Biochemist: What is the starting design, and how does it sit?

Structural biologist: It is a 64-residue minibinder against dynein light chain Tctex-type 1. Every structure and binding outcome here is predicted rather than measured.

Biochemist: These are the sequences.

Target: MEDFQASEETAFVVDEVSSIVKEAIESAIGGNAYQHSKVNQWTTNVLEQTLSQLTKLGRPFKYIVTCVIMQKNGAGLHSASSCFWDSSTDGSCTVRWENKTMYCIVSTFGLSI

Starting binder: RSVVRFTADLTAYPEDGGGPPTYAPVTVVAVVESDEEDDVRDLRRAALRIFRATVRQVRRWMRQ

Predicted structure:
Amino acid sequence: MEDFQASEETAFVVDEVSSIVKEAIESAIGGNAYQHSKVNQWTTNVLEQTLSQLTKLGRPFKYIVTCVIMQKNGAGLHSASSCFWDSSTDGSCTVRWENKTMYCIVSTFGLSI
Amino acid sequence: RSVVRFTADLTAYPEDGGGPPTYAPVTVVAVVESDEEDDVRDLRRAALRIFRATVRQVRRWMRQ
Repeated sequence: MEDFQASEETAFVVDEVSSIVKEAIESAIGGNAYQHSKVNQWTTNVLEQTLSQLTKLGRPFKYIVTCVIMQKNGAGLHSASSCFWDSSTDGSCTVRWENKTMYCIVSTFGLSI
Repeated sequence: RSVVRFTADLTAYPEDGGGPPTYAPVTVVAVVESDEEDDVRDLRRAALRIFRATVRQVRRWMRQ
């Protein structure tokens, strides 16, 4: 598994999922500063677009998507992208996004059957 | 299809108590293209496990 992908039709395709998630985040929150009153709407938009596009792939997975929008504390350089989840090749994809005021971390899990 | 959703609004207050809180809302949504009871049960269990782990990780990060 680590050196090659032999079962690509039954495997979770990370590049495919990553592209879907990145676009969903940019569509929902790109260009915005953190606004606590809008976070529920942003989260819903990210998750609905992500799940809609994932189900269109037609793969036999149960999808679980997490979305964390975290306000930055204003001190500057905190790298959230290296601390939460390691993206594994089997069944998960973590996308880490940030701007000056917030992080958005989306993890997608695909469970077969 | 079946959908399961969990949400927590995490808030961290400054240790010295002097500033505004930091927010980190967490949401997990899970979908399966099935109406089978076993599929829905498995989905809910996995989603809850992921949700609890996610909340724990976010809380740990907010304390840094």

Structural biologist: The binder's second strand pairs with a target strand through backbone hydrogen bonds to Tyr63, Val65, Cys67, Ile69 and Gln71. One face meets the target's helices, while the binder's helix covers target sheet residues including Ile64, Val68, Met70 and Phe109.

Biochemist: What does Val58Tyr do in the binder's helix?

Structural biologist: Computed binding goes down. Valine touches target Val68 and Phe84, whereas tyrosine keeps only Val68, and backbone bonds to target Ile69 and Gln71 disappear. The larger ring may disturb the strand pairing.

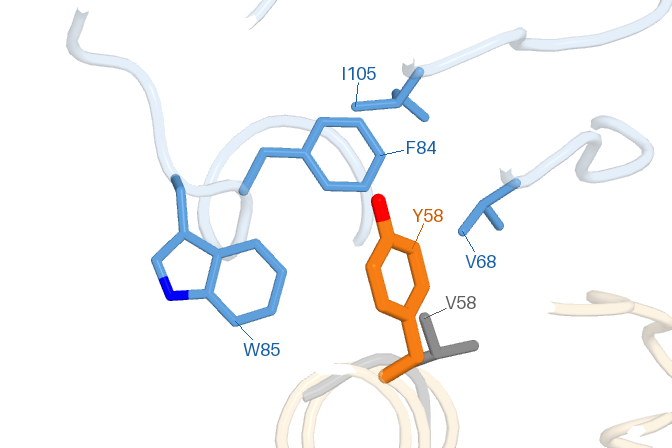
Val58Tyr near target Val68 and Phe84, with the old side chain gray, the new one orange and target residues blue. Here and below, any dashes link polar atoms that lie close in one sampled model; the text counts only contacts that most of the models share.

Biochemist: And Ala30Arg, in the pairing strand?

Structural biologist: It scores below the baseline. Arginine meets target Ile64 as alanine does, but binder Val31 loses its backbone bond to target Tyr63. A long, charged side chain probably fits this hydrophobic spot poorly.

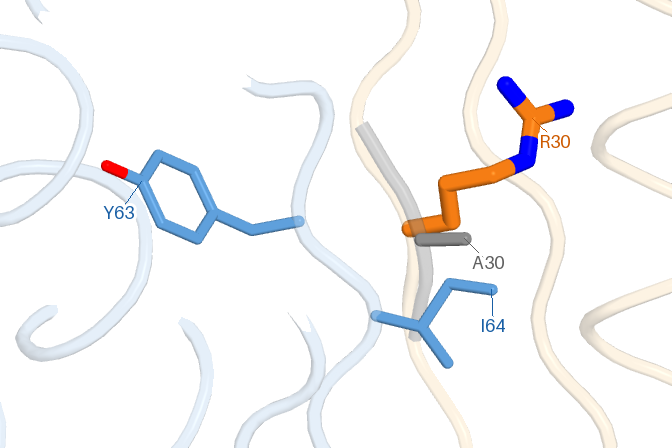
Ala30Arg beside target Tyr63 and Ile64.

Biochemist: What about Ala30Val?

Structural biologist: Computed binding is essentially unchanged. Valine keeps the contact with target Ile64, though the neighboring bond to target Tyr63 is again lost. Extra hydrophobic bulk seems to buy nothing.

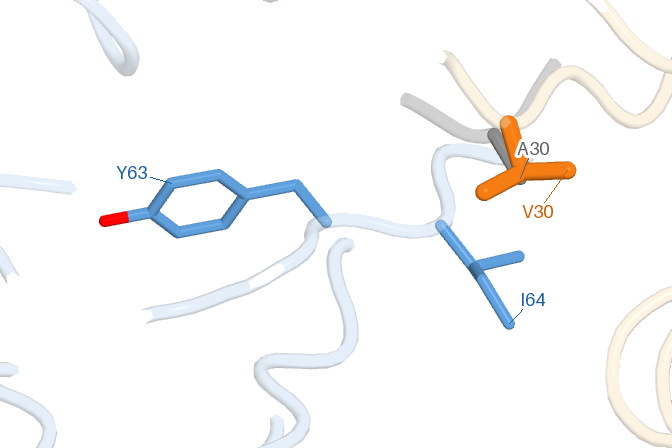
Ala30Val beside target Tyr63 and Ile64.

Biochemist: How does Thr22Glu fare, earlier in that strand?

Structural biologist: The modelled interaction gets weaker. Threonine grazes target Gln71, while glutamate grazes target His78 and gains no salt bridge. Binder Pro25 also loses its backbone bond to target Ile69, which may explain the drop.

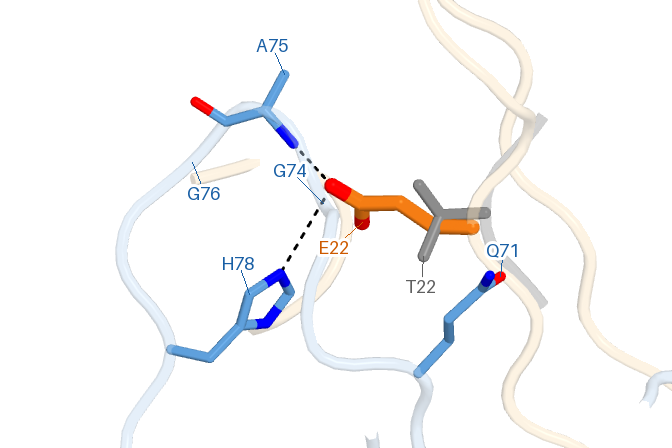
Thr22Glu near target Gln71 and His78.

Biochemist: And Ile50Leu, in the helix?

Structural biologist: Computed binding goes down sharply. Isoleucine rests against target Ile64 and Phe109; leucine keeps Phe109 but trades Ile64 for Thr66. Losing that hydrophobic partner may matter, though the contacts hardly explain so large a fall.

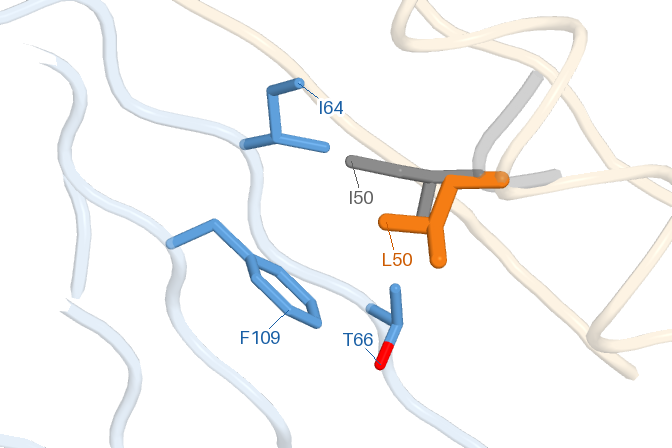
Ile50Leu among target Ile64, Thr66 and Phe109.

Biochemist: What happens with Met62Ile, near the helix's end?

Structural biologist: This variant scores below the baseline. Both side chains reach target Met70, but binder Val58 loses target Phe84. Flexible methionine may settle here more easily than branched isoleucine.

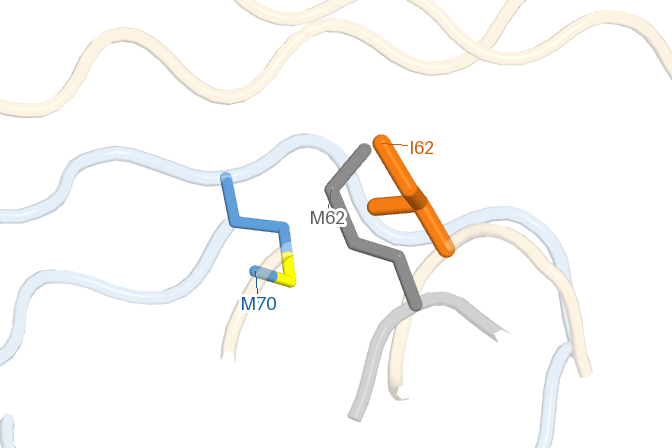
Met62Ile beside target Met70.

Biochemist: And Val31Leu, in the strand?

Structural biologist: Computed binding goes up, making this the baseline. Leucine keeps valine's contact with target Leu51, although the backbone bond to target Tyr63 and contacts with target Lys62 drop out. Its longer reach may suit the target helix, but the contacts show no clear cause.

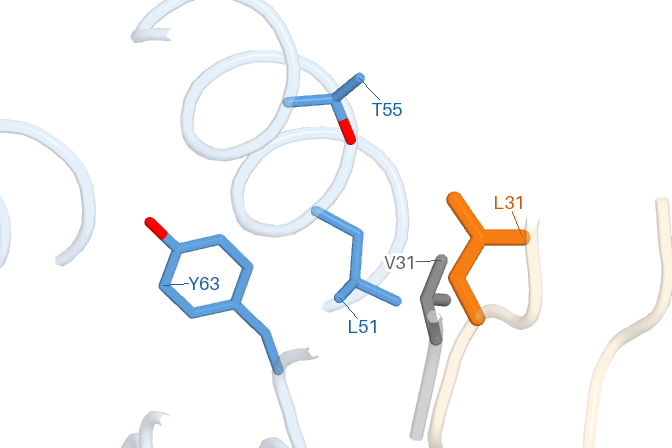
Val31Leu near target Leu51, Thr55 and Tyr63.

Biochemist: With Leu31 in place, what does Ala30Gly do?

Structural biologist: The modelled interaction gets stronger, and Gly30 is carried forward. Alanine presses on target Ile64, whereas glycine only brushes it and Tyr63. Binder Val32 and Leu43 regain target Lys62, and Leu31 bonds to target Tyr63 in this baseline. Removing the methyl group perhaps lets the strand settle closer.

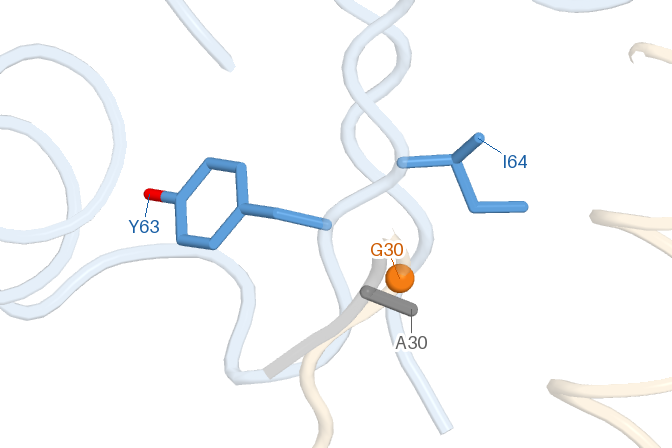
Ala30Gly beside target Tyr63 and Ile64.

Biochemist: What about Leu31Glu?

Structural biologist: It scores below the baseline. The pose shifts: glutamate meets target Leu47 as well as Leu51, and its backbone bonds to target Val65 instead of Tyr63. A carboxylate among leucines is probably unfavorable.

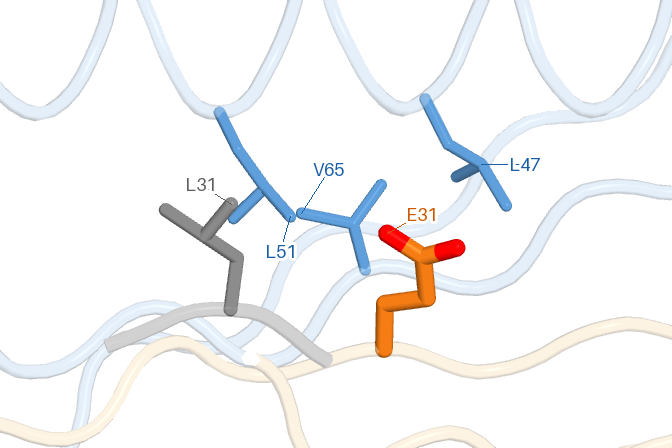
Leu31Glu near target Leu47, Leu51 and Val65, with the old binder laid onto the new pose.

Biochemist: And Leu31Ile?

Structural biologist: Computed binding goes down. The pose shifts similarly, adding target Leu47 and swapping the Tyr63 bond for Val65. Charge therefore cannot be the whole story; leucine's shape seems to favor the existing strand alignment.

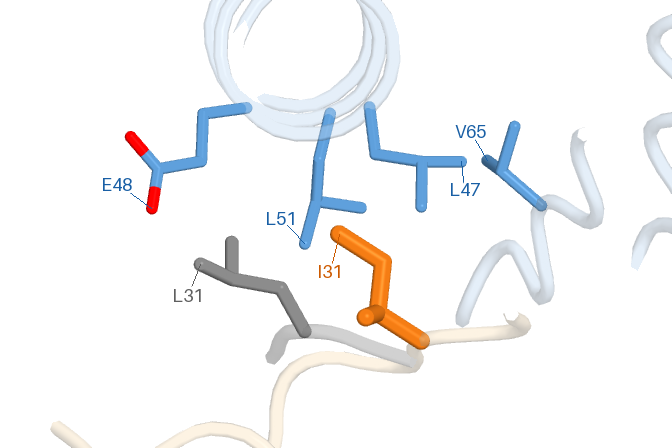
Leu31Ile near target Leu47, Leu51 and Val65, with the old binder laid onto the new pose.

Biochemist: How does Gly30Arg compare?

Structural biologist: The modelled interaction gets much weaker. Arginine lies against target Ile64, which glycine scarcely reaches. No other contact changes explain the fall, but arginine has now fared worse than both alanine and glycine, suggesting little tolerance for its length or charge.

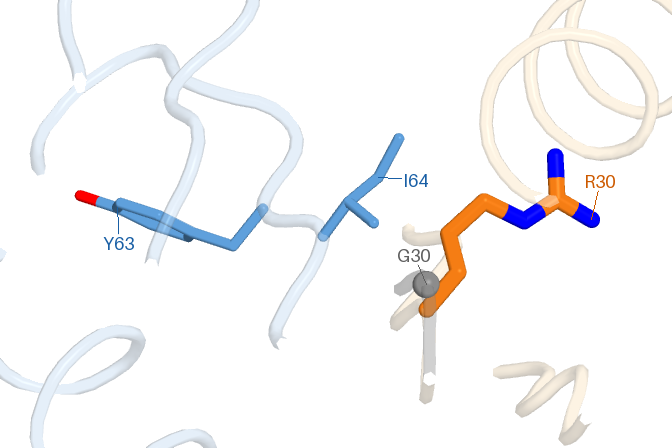
Gly30Arg beside target Tyr63 and Ile64.

Biochemist: What does Pro25Arg do in the strand?

Structural biologist: It scores above the baseline and replaces it. Arginine preserves proline's contact with target Val39 and backbone bond to target Ile69, then adds packing and a hydrogen bond with target Asn40. Reaching that polar helix residue plausibly supplies the gain.

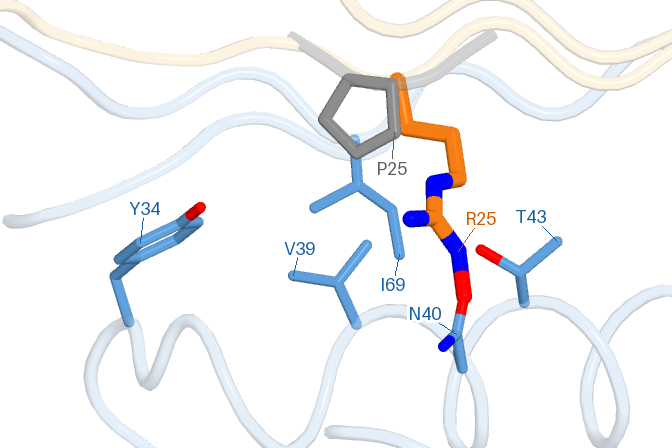
Pro25Arg near target Val39, Asn40 and Ile69.

Biochemist: And Ile50Phe?

Structural biologist: Computed binding holds about level, so isoleucine stays. Phenylalanine retains target Ile64 and Phe109, although binder Leu43 and Ala47 lose Ile64. The site apparently accepts a ring, and unlike leucine, this one keeps both partners.

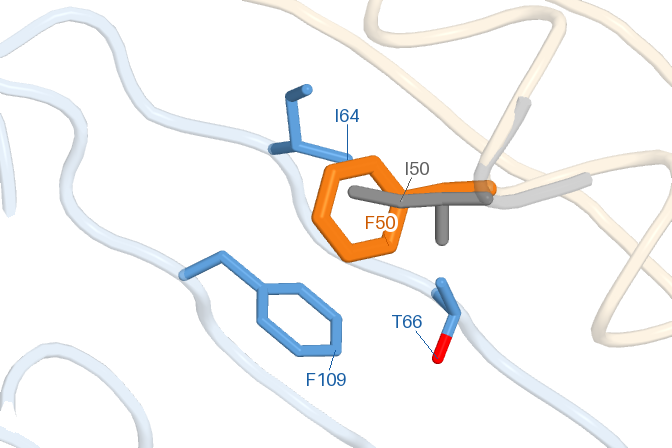
Ile50Phe among target Ile64, Thr66 and Phe109.

Biochemist: What about Tyr23His, in the strand?

Structural biologist: The variant scores alongside the baseline and is not kept. Either ring lies against target His36, and the bonds to target Gln71 persist. These use the binder's backbone, which may explain the tolerance.

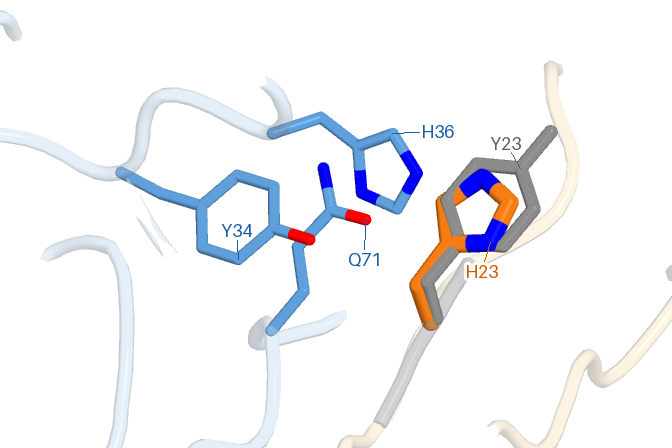
Tyr23His near target His36 and Gln71.

Biochemist: And Glu33Gln, in the loop after the strand?

Structural biologist: The modelled interaction is about as strong, and glutamate remains. Both residues only skim target Thr55, so the charge seems unimportant here.

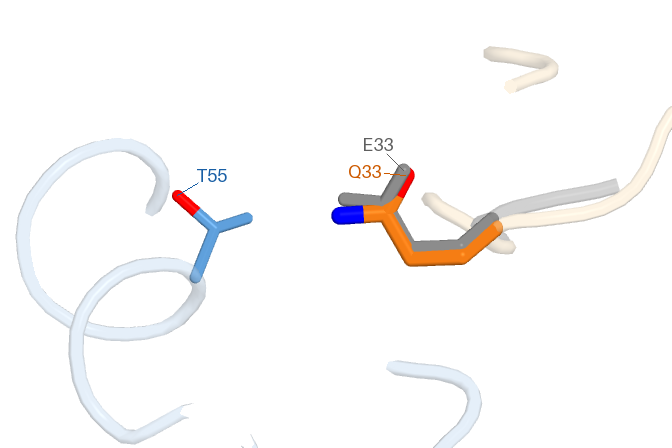
Glu33Gln near target Thr55.

Biochemist: How does Ala46Arg fare in the helix?

Structural biologist: Computed binding hardly moves, so alanine stays. Alanine sits at the fringe of target Ile64 and Leu111, while arginine makes fuller contact with Leu111. That added contact brings no evident benefit.

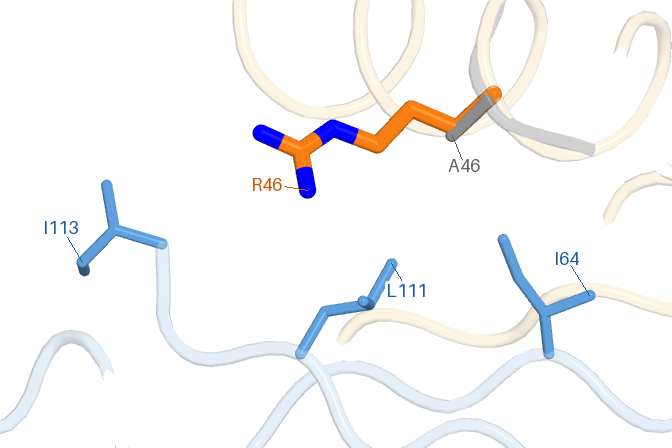
Ala46Arg near target Ile64 and Leu111.

Biochemist: Which design comes out best overall?

Structural biologist: The one combining Val31Leu, Ala30Gly and Pro25Arg. It scores far above the start, and its interface is confidently predicted.

Final binder: RSVVRFTADLTAYPEDGGGPPTYARVTVVGLVESDEEDDVRDLRRAALRIFRATVRQVRRWMRQ

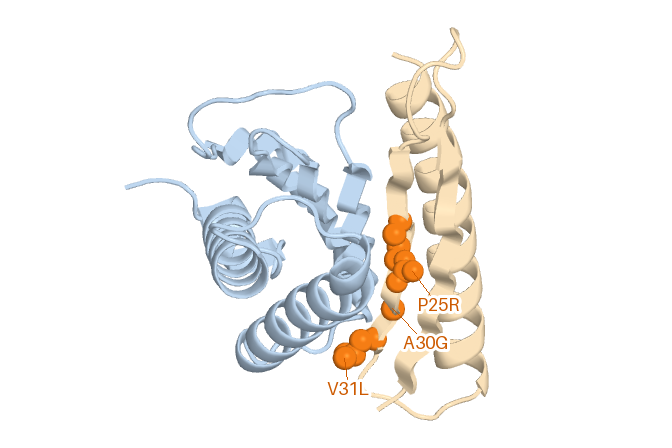
The final complex, with the target pale blue, the binder pale orange and side chains that differ from the start as orange spheres.

Biochemist: So what does this target want from a binder?

Structural biologist: The predictions favor a strand paired along target Tyr63 to Gln71. On the binder, they favor leucine at 31 against target Leu51 and Thr55, glycine at 30 beside target Ile64, and arginine at 25 reaching target Asn40. Either tyrosine or histidine serves at 23.

The binder's helix supplies hydrophobic cover: isoleucine or phenylalanine at 50 against target Ile64 and Phe109, compact valine at 58 against target Val68, and Met62 against target Met70. Binder Trp61 also meets target Met70, and binder Asp39 forms a salt bridge with target Lys62, though neither is tested by substitution.

The predictions argue most strongly against arginine at binder position 30 and leucine at 50. They also disfavor glutamate at 22, glutamate or isoleucine at 31, tyrosine at 58 and isoleucine at 62, so even a swap between similar hydrophobic residues can cost predicted binding.